Reading an antibody interface one substitution at a time

The patch of target this antibody covers is mixed. One part is strand, with an exposed tryptophan, flexible glycines and several basic side chains. The rest is loop, where acidic and polar residues sit around a greasy isoleucine. A good binder has to give each of these a suitable partner. The target is a DUF4357 domain-containing protein from Lachnospiraceae, and the binder is an antibody Fv made of a VH and a VL. All structures and outcomes here are computed, not measured, so experiments could tell a different story.

Target sequence: MRVRLKTRNSNVWAEGVYSKDKFIVKAGGKIRKDFSQHVRGGKAALSYRKNKEYVDGDGNIIKDCEFKSPSTAAQFVTGTSINGMLAWKTKDGKSLKASVAEE

Starting VH and VL: VH: QVQLQESGPGLVKPSETLSLTCTVSGYSIKYLGYWGWIRQPPGKGLEWIGSIDESGSTYYNPSLKTRVTISVDTSKNQFSLKLSSVTAADTAVYYCARSLAYESLFSDRPRIRIDIWGQGTMVTVSS VL: QSALTQPPSASGSPGQSVTISCTGTSSDIGDSDSVSWYQQHPGKAPKLMIYEVDMRASGVPDRFSGSKSGNTASLTVSGLQAEDEADYYCSSLTSSNVVVFGGGTKLTVL

Modelled complex:
């Protein structure tokens, strides 16, 4: 399932592929530089953010990043606690939660 | 931080080959990116010459394609330009640059931006 | 080898807004998501300002904005400041993976 996340400030965005087993954040997007001190359980998100093979010094996502959940993927992009099932949208603007409920 | 620096001769004789090297620091050239060259004749606009991606695939401006070679030396973290059979029309400032290019999941068109530029080096073609 | 057409010059007074156009074919502009804008001060390398039509690059003030309507992309600079005086180039990627630039626009702040 192909999805996109774009924040209100439009400077932070990513495209992704959701499946039942994993969530892949595609290269080409841009993460928020700061990571909220209130984000818990975001070890995979922080690991990718610190690895220059995956994220460059300006926050560009330069290699696909794999996560176990949409929420961890959303934390990686936004640097905040966020519900990934609501934040990631299909081309039609539906959330992952709504799209999965239709299956 | 990623930095790009051009190097090479500032003077090249007509009919010879212009040869430039770009040294990349703070980032491995093996990572995602299009490593490219853009030139600007004095007082004129920008012209894209070509690029090479991390897999070694090359993309050239059709107007220069028969004279252009772009290559990578991963052991030195460098990429290079060779432009053969130069004339006075090839006198320009030459920039090396990184482009981020990727295929969008929502479009048939690839997306690109040239986000990191070298300082530029002036190359004059003269006897 | 599509040329992108820009006006050769534009001007405005401090605090005003100026819009710079970039016109091409439907293939090069109308259907493209890869329209970018670069600022170049004299003697300096170009700097990415806007990419993907309307996305600001890091560190670019929000008074710079991009848009597209039909086969024309636009860069708008609001609240003009003296440092905005520079050359501005639009760019797009063709379907053949060729990067094309506009001819450039010299922006003068009066």
């Amino acid at each position: 399932m192909r999805v996109r996340l774009k924040t209100r400030n439009s400077n932070v965005w990513a495209e992704g592929v959701y499946s039942k087993d994993k969530f892949i954040v595609k290269a080409g997007g841009k993460i928020r530089k700061d990571f909220s001190q209130h984000v818990r359980g975001g070890k995979a998100a922080l690991s990718y953010r610190k690895n220059k093979e995956y994220v460059d010094g300006d926050g560009n996502i330069i290699k696909d990043c794999e996560f176990k959940s949409p929420s961890t993927a959303a934390q990686f992009v936004t640097g905040t606690s966020i519900n990934g099932m609501l934040a990631w949208k299909t081309k039609d603007g539906k959330s992952l939660k709504a799209s999965v409920a239709e299956e | 931080q990623v930095q790009l620096q051009e190097s090479g001769p500032g003077l090249v004789k007509p009919s010879e080959t212009l040869s430039l090297t770009c040294t990349v620091s703070g980032y491995s050239i093996k990572y995602l990116g299009y490593w490219g060259w853009i030139r600007q004749p004095p007082g004129k606009g920008l012209e894209w010459i070509g690029s090479i991606d991390e897999s070694g695939s090359t993309y050239y401006n059709p107007s220069l394609k028969t004279r252009v070679t772009i290559s990578v030396d991963t052991s030195k973290n460098q990429f290079s330009l060779k432009l053969s059979s130069v004339t006075a029309a090839d006198t320009a400032v030459y920039y090396c640059a990184r482009s981020l290019a990727y295929e969008s999941l929502f479009s048939d068109r690839p997306r690109i931006r040239i986000d990191i530029w070298g300082q530029g080096t002036m190359v004059t073609v003269s006897s | 080898q599509s040329a992108l057409t820009q006006p050769p010059s534009a001007s405005g007074s401090p605090g005003q807004s100026v819009t710079i156009s970039c016109t091409g074919t439907s293939s090069d502009i109308g259907d493209s998501d890869s329209v970018s804008w670069y600022q170049q001060h004299p003697g300096k390398a170009p700097k990415l300002m806007i990419y993907e039509v309307d996305m600001r690059a890091s560190g670019v003030p929000d008074r710079f904005s991009g848009s597209k309507s039909g086969n024309t992309a636009s860069l708008t600079v609001s609240g003009l400041q003296a440092e905005d005086e520079a050359d501005y180039y639009c760019s797009s990627l063709t379907s053949s993976n060729v990067v094309v630039f506009g001819g450039g626009t010299k922006l003068t702040v009066l």

Residues are numbered sequentially along each chain as shown. In the starting model, the long CDR-H3 does most of the work. VH Y102 lies against target W13, A27 and G28, and VH F106 covers R2, V3, R4, E15 and K91. VH R98 forms a salt bridge with D56, and VH R111 forms one with E15. CDR-H1 reaches I62, while the VL, mainly through CDR-L2, sits around W13 and its neighbors.

The first variant is VH Y102F, in CDR-H3. The tyrosine's ring rests against target W13, A27 and G28, and the substitution removes only its hydroxyl. Due to Y102F, the interaction is predicted to be undermined, so the starting design remains the current lead. The model doesn't place F102 reliably, and no hydrogen bond was seen from Y102, so the contacts don't explain the loss.

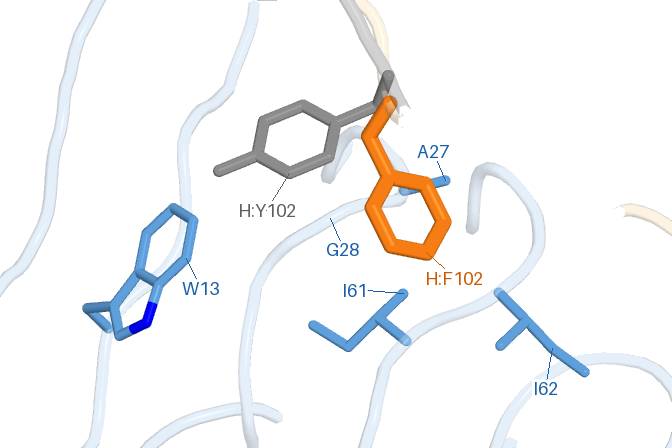
Close-up of VH Y102F, with the old side chain in gray, the new one in orange and target residues W13, A27, G28, I61 and I62 in blue. Each close-up shows one of several predicted models, with close polar atoms joined by dashes; a bond that most other predictions lack is treated as absent in the text.

Next comes VH Y102L with VL R56S. Leucine swaps the aromatic ring for a smaller, greasy side chain. VL R56, in CDR-L2, only grazes target N9 and N11. Flag on Y102L/R56S: possible affinity loss, by prediction, and the lead stands. Neither new residue gets a dependable position. Losing the ring beside W13 may contribute, but this pair can't separate the two changes.

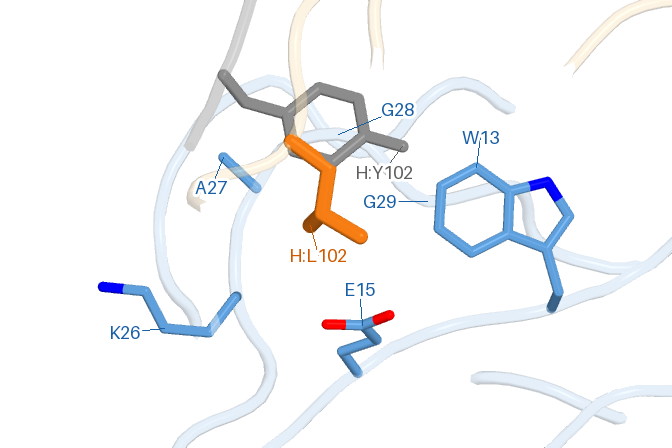
Close-up of VH Y102L near target residues W13, E15, K26, A27, G28 and G29.

The following variant, VH L100Y/F106R, changes two more CDR-H3 positions. L100 lies against target N60, while F106 spreads over R2, V3, R4, E15 and K91. L100Y/F106R appears, in the prediction, to impair binding to the target, and neither change is kept. The model can't settle either side chain. A likely problem is charge: R106 would bring a positive group to a patch already holding R2, R4 and K91. The share due to L100Y is unknown.

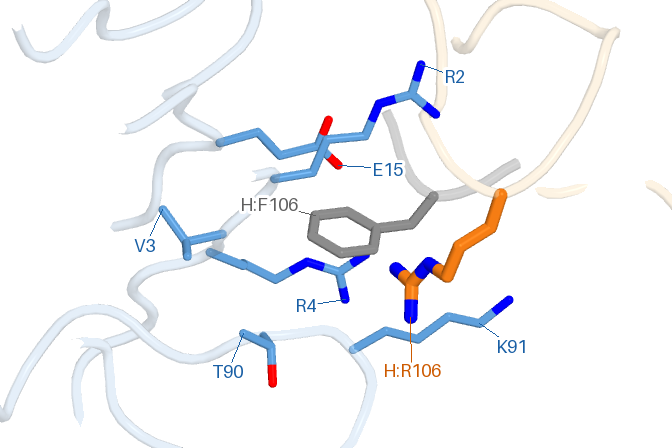
Close-up of VH F106R, laid onto the earlier design's pose, near target residues R2, V3, R4, E15, T90 and K91.

Four substitutions then arrive together: VH E103P/I112L and VL D28N/M55I. The first three positions have no steady contact with the target. VL M55, in CDR-L2, touches K6, S10 and W13. Due to E103P/I112L/D28N/M55I, the interaction is predicted to be essentially undisturbed, and the lead doesn't change. I55 keeps W13 but lets go of K6 and S10, probably because isoleucine is shorter than methionine. VH Y31 also loses I62, and VH Y102 loses W13. Why these losses cost so little isn't clear from the contacts.

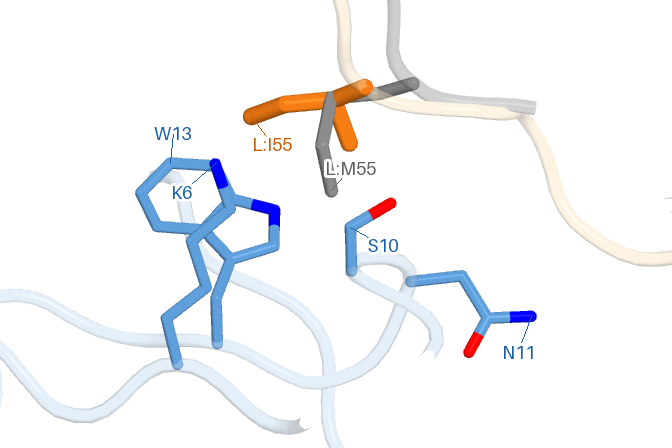
Close-up of VL M55I near target residues K6, S10, N11 and W13.

The same CDR-L2 position is now tested alone, as VL M55R. The methionine it replaces touches target K6, S10 and W13 without any hydrogen bond. Flag on M55R: possible affinity gain, by prediction, and this variant becomes the current lead. The R55 side chain hydrogen-bonds to the backbone of S10 and still lies against W13. Around it, VL Y51 and S58 gain hydrogen bonds to N11, and the backbone of VL R56 gains one to S10. A long, polar side chain plausibly suits this spot because it can bond to S10 and cover W13 at once.

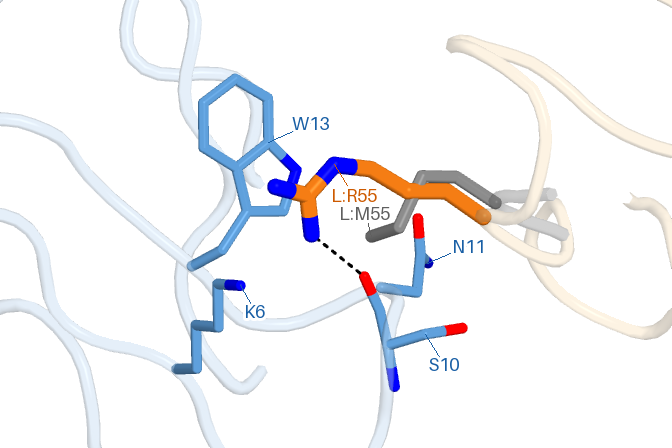
Close-up of VL M55R near target residues K6, S10, N11 and W13.

With R55 in place, the next variant is VH Y34R. Position 34 is in CDR-H1, and its tyrosine has no steady contact with the target. Y34R appears, in the prediction, to improve binding to the target by a large margin, and it is carried forward. Yet R34 doesn't touch the target either. The only listed change is that VL R55 now also lies against S10, which is too little to explain a gain of this size.

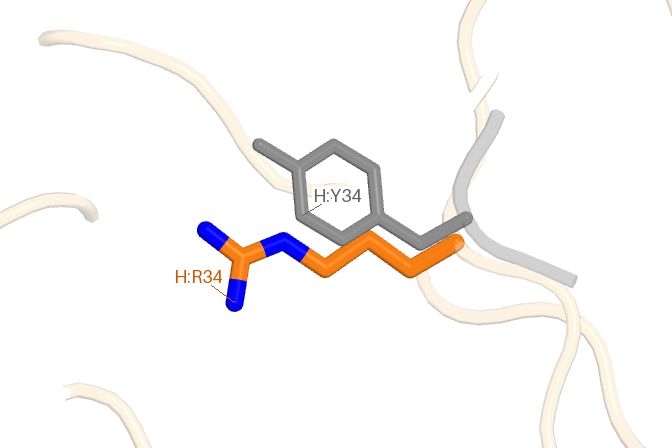
Close-up of VH Y34R, where no target residue is close enough to be drawn.

The next variant combines VH G33Y/E54R/L105Q with VL A57M. G33 in CDR-H1 and E54 in CDR-H2 make no steady contact, and A57 in CDR-L2 only brushes N11. L105, in CDR-H3, covers R2, E15, G16, V17 and K26, while its backbone hydrogen-bonds to R2 and E15. Due to G33Y/E54R/L105Q/A57M, the interaction is predicted to be reinforced, and all four changes join the lead. Y33 hydrogen-bonds to D56 and rests on I62. Q105 gives up G16 and V17 but keeps its backbone bonds. VH R98 adds a salt bridge to D58, while VH Y27 and Y31 lose I62. Y33 is a plausible contributor, since it offers both a ring and a hydroxyl, but no single change can take the credit.

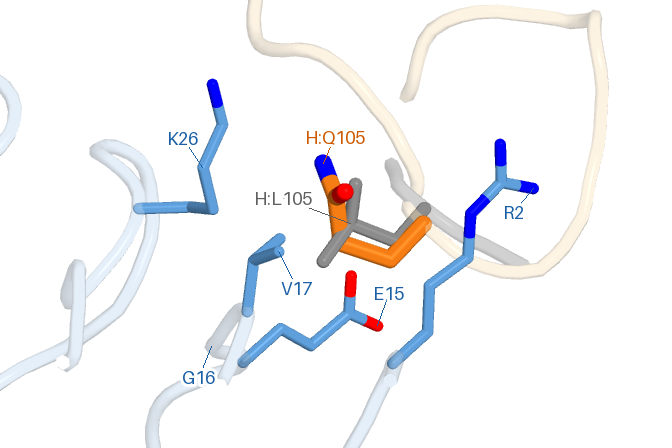
Close-up of VH L105Q near target residues R2, E15, G16, V17 and K26.

VL Y51F returns to the light chain, at a framework position beside CDR-L2. Y51 hydrogen-bonds to target N11 and W13 and lies against W13. Flag on Y51F: possible affinity loss, by prediction, so Y51 stays in the lead. F51 still covers W13 but makes neither hydrogen bond, as expected once the hydroxyl is gone. That loss is the likeliest reason, although contacts shift elsewhere too, with VH L100 moving off N60.

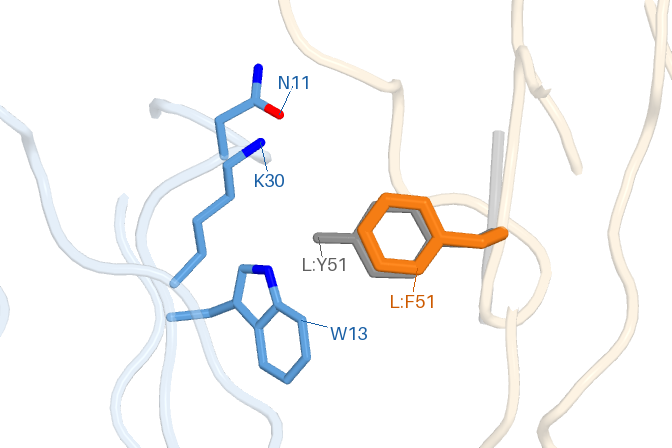
Close-up of VL Y51F near target residues N11, W13 and K30.

The next pair is VH W35S, in CDR-H1, and VH A101F, in CDR-H3. Neither original residue has a steady contact with the target. W35S/A101F appears, in the prediction, to improve binding to the target, and both changes enter the lead. Neither new side chain touches the target, but VH R111 now lies against W13 and VH D115 hydrogen-bonds to N60. The effect may be indirect, through the shape of the binder, but the contacts don't show how, or which substitution matters.

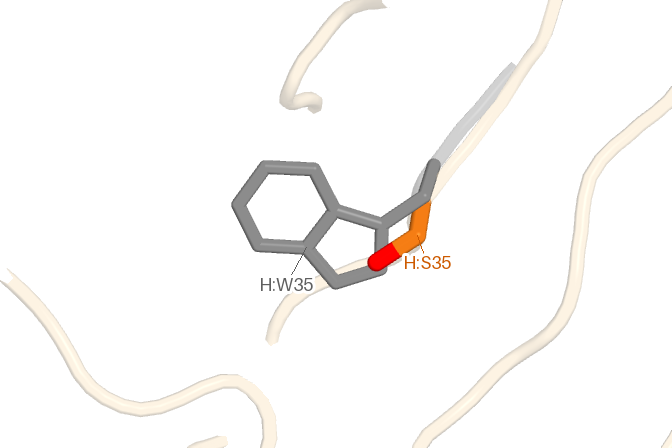
Close-up of VH W35S, where no target residue is close enough to be drawn.

Four close relatives of the existing residues follow: VH Y33F/R98K and VL D54E/R55K. Y33 hydrogen-bonds to D56 and lies against D56 and I62. R98 bridges D56 and D58, and R55 bonds to the backbone of S10 and covers S10 and W13. D54, in CDR-L2, merely brushes S10. Due to Y33F/R98K/D54E/R55K, the interaction is predicted to be strongly undermined, and the lead keeps its original four. F33 loses the bond to D56, K98 keeps D56 but not D58, and K55 loses its hydrogen bond to S10. The shared pattern is lost polar contact, a reasonable suspect, though the four can't be told apart.

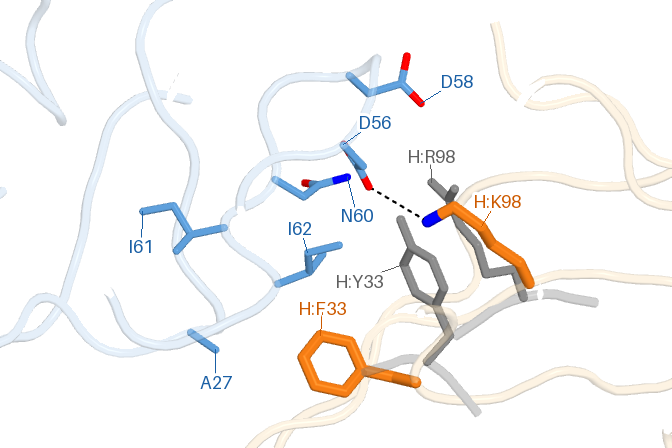
Close-up of VH Y33F and R98K near target residues A27, D56, D58, N60, I61 and I62.

VH F106S tests the large CDR-H3 aromatic on its own. F106 still covers R2, V3, R4, E15 and K91. Flag on F106S: possible affinity loss, by prediction, and F106 is retained. S106 comes only marginally near E15, and the neighboring Q105 loses its backbone hydrogen bond to R2. Serine is probably too small to cover the area the phenyl ring did.

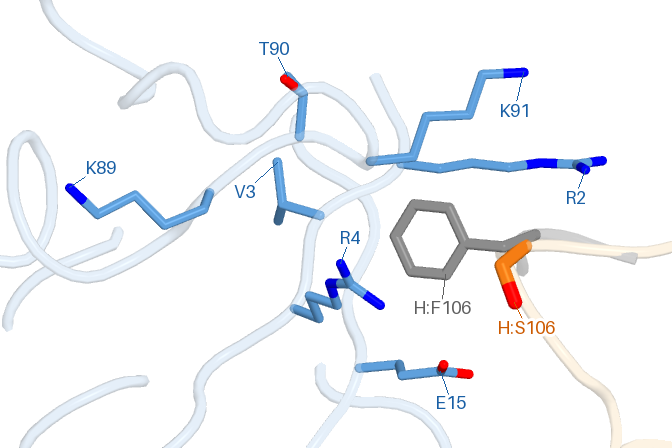
Close-up of VH F106S near target residues R2, V3, R4, E15, K89, T90 and K91.

Farther along CDR-H3, VH I116P replaces an isoleucine that makes only a marginal contact with target D58. I116P appears, in the prediction, to have almost no effect on binding to the target, and the lead stays as it is. P116 has no steady contact. VH D115 loses its hydrogen bond to N60, while VH L100 gains a contact with G28. With so little at stake at position 116 itself, a small effect is plausible.

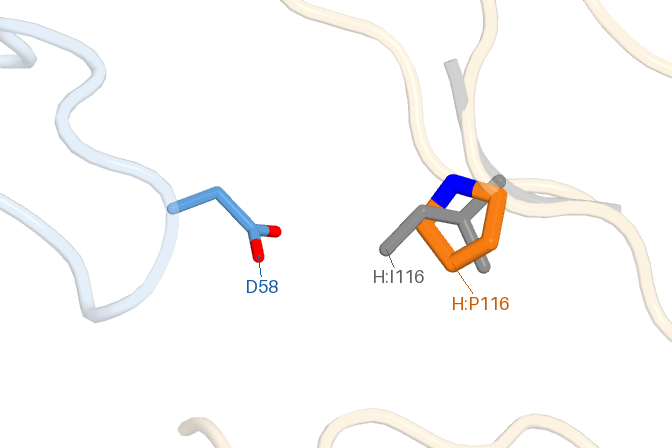
Close-up of VH I116P near target residue D58.

The next variant is broader: VH Y31F/Y102S/E103P with VL S58L. In the lead, Y31 lies against K52, E53 and I62 and hydrogen-bonds to the backbone of E53. Y102 covers W13 and G28, E103 now forms a salt bridge with K26, and S58, in CDR-L2, hydrogen-bonds to N11. Due to Y31F/Y102S/E103P/S58L, the interaction is predicted to be severely undermined, and none of the changes is kept. The model can't position the new residues with any certainty. Each substitution removes a group that was making a contact, which fits the loss without dividing the blame.

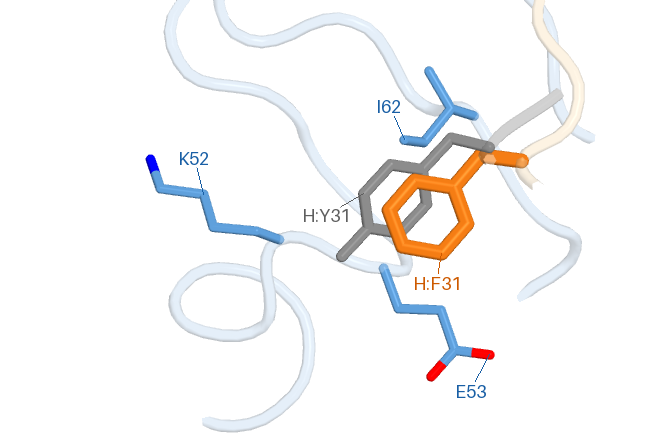
Close-up of VH Y31F near target residues K52, E53 and I62.

VL R56S now appears alone. In the lead, R56 hydrogen-bonds to S10 through its backbone. Flag on R56S: possible no-op for affinity, by prediction, and the lead keeps R56. S56 makes the same backbone bond. That likely explains the result, since the contact doesn't depend on the side chain. It also makes Y102L the likelier culprit in the earlier pair, although that test used a different lead.

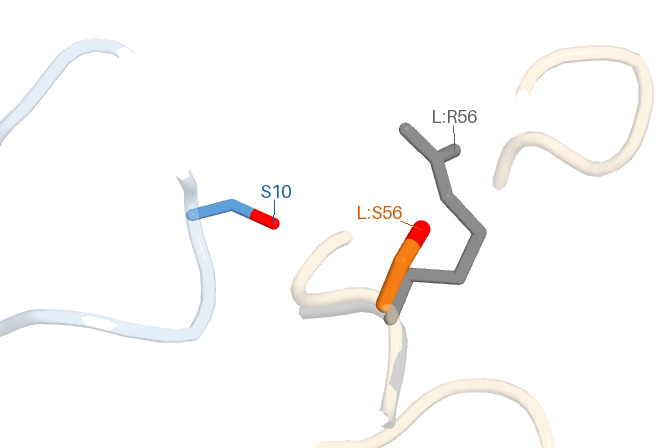
Close-up of VL R56S near target residue S10.

VH Q105L/F106W changes two neighbors in CDR-H3. Q105 holds R2 and E15 through its backbone and lies against R2, E15 and K26, and F106 covers its usual patch. Q105L/F106W appears, in the prediction, to have little effect on binding to the target, so neither change is adopted. L105 keeps the backbone bonds and regains G16 and V17. W106 covers R4, T90 and K91 but leaves R2, V3 and E15. A large aromatic still sits over the basic patch, which may be why the pair holds up, though one change could be masking the other.

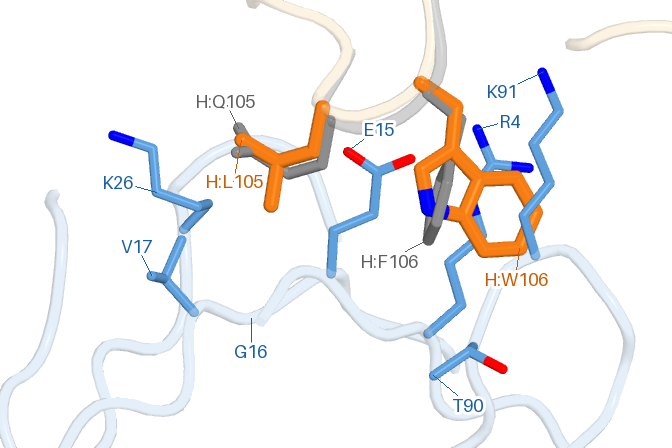
Close-up of VH Q105L and F106W near target residues R4, E15, G16, V17, K26, T90 and K91.

VH Y102D/S104R comes next. Y102 lies against W13 and G28, while S104 just reaches E15. Due to Y102D/S104R, the interaction is predicted to be heavily undermined, and the lead is unchanged. Neither new side chain is placed convincingly. Aspartate is small and charged, a poor stand-in for a ring beside tryptophan, but the part played by S104R remains open.

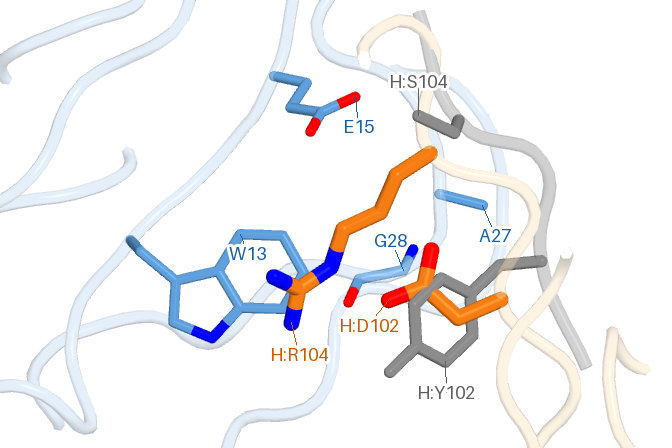
Close-up of VH Y102D and S104R near target residues W13, E15, A27 and G28.

The next variant is VH R34Y/E103P/Q105L with VL R55M. Three of these restore starting residues; E103P doesn't. R34 has no target contact, E103 bridges K26, Q105 bonds through its backbone to R2 and E15, and R55 bonds to S10. Flag on R34Y/E103P/Q105L/R55M: possible affinity loss, by prediction, and the lead holds. L105 keeps its backbone bonds, but P103 loses the salt bridge and M55 the hydrogen bond. VL Y51 and R56 also lose their bonds to N11 and S10. New salt bridges from VL E52 to R4 and VL D54 to K6 evidently don't compensate. Lost polar contacts are a fair suspicion, but the group can't be untangled.

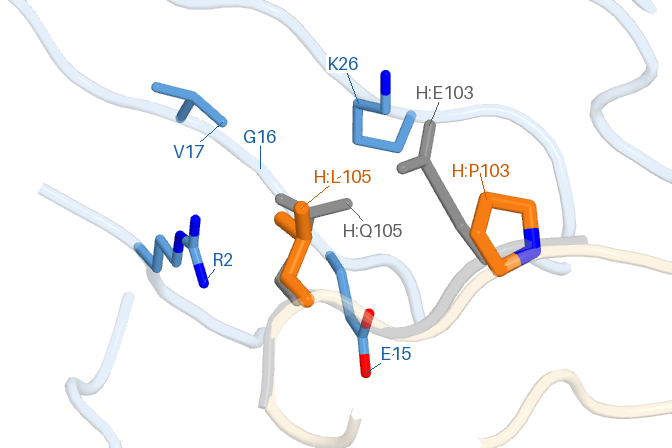
Close-up of VH Q105L and E103P near target residues R2, E15, G16, V17 and K26.

VH Y102M/R113Y pairs two CDR-H3 positions. Y102 covers W13 and G28. R113 hydrogen-bonds to the backbone of G28 and to N60, and lies against K30. Y102M/R113Y appears, in the prediction, to impair binding to the target by a wide margin, so both original residues remain. M102 keeps G28 but loses W13, and Y113 keeps K30 but loses both hydrogen bonds. New bonds from VH S104 to E15 and VH Q105 to G16 don't make up for it. The loss of a ring and of a long, charged side chain both fit, but their shares are unknown.

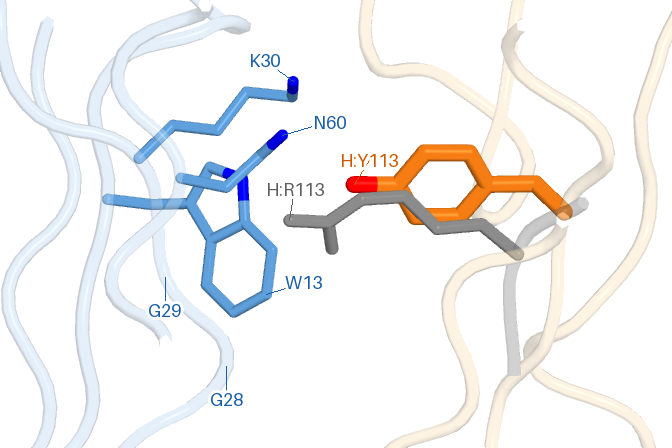
Close-up of VH R113Y near target residues W13, G28, G29, K30 and N60.

The overall best is therefore the lead set by W35S/A101F. It carries VH G33Y/Y34R/W35S/E54R/A101F/L105Q and VL M55R/A57M, and its predicted binding is far better than the starting design's.

Final VH and VL: VH: QVQLQESGPGLVKPSETLSLTCTVSGYSIKYLYRSGWIRQPPGKGLEWIGSIDRSGSTYYNPSLKTRVTISVDTSKNQFSLKLSSVTAADTAVYYCARSLFYESQFSDRPRIRIDIWGQGTMVTVSS VL: QSALTQPPSASGSPGQSVTISCTGTSSDIGDSDSVSWYQQHPGKAPKLMIYEVDRRMSGVPDRFSGSKSGNTASLTVSGLQAEDEADYYCSSLTSSNVVVFGGGTKLTVL

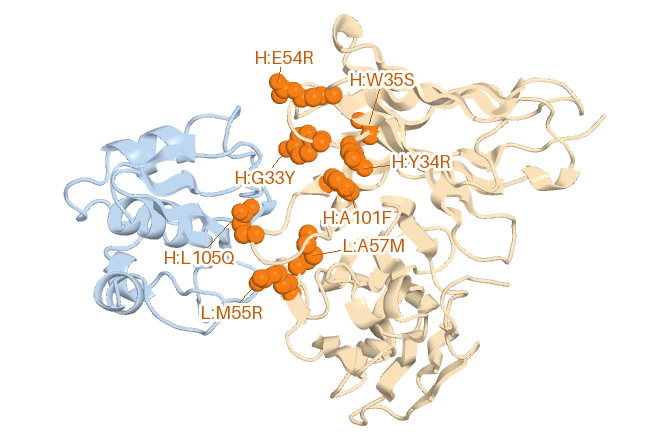
The whole final complex, with the target in pale blue, the binder in pale orange and the side chains that differ from the start as orange spheres.

What does this target want from a binder? The predictions favor a tyrosine at VH 102, beside W13. Phenylalanine alone loses there, and leucine, serine, aspartate and methionine all sit in losing combinations. At VH 106 they favor a large aromatic over R2, R4 and K91: serine alone loses, arginine loses alongside L100Y, and tryptophan holds up alongside Q105L. VL 51 wants tyrosine, hydroxyl included.

Polar reach matters too. Arginine at VL 55 gains on its own by bonding to S10 while covering W13. Tyrosine at VH 33 and arginines at VH 98 and 113 make sensible partners for D56, D58, G28 and N60, but their evidence comes only from grouped changes. Glutamate at VH 103 is worth keeping once it pairs with K26, with the same caution. VH 105 works largely through its backbone, so glutamine and leucine may both serve, and the side chain at VL 56 looks free to vary.

The things to avoid are small residues where an aromatic covers the surface, added positive charge near R2, R4 and K91, and trades that give up hydrogen bonds for similar shape. One caution remains: the large predicted gain from Y34R comes from a residue that never touches the target, so contacts alone don't tell the whole story.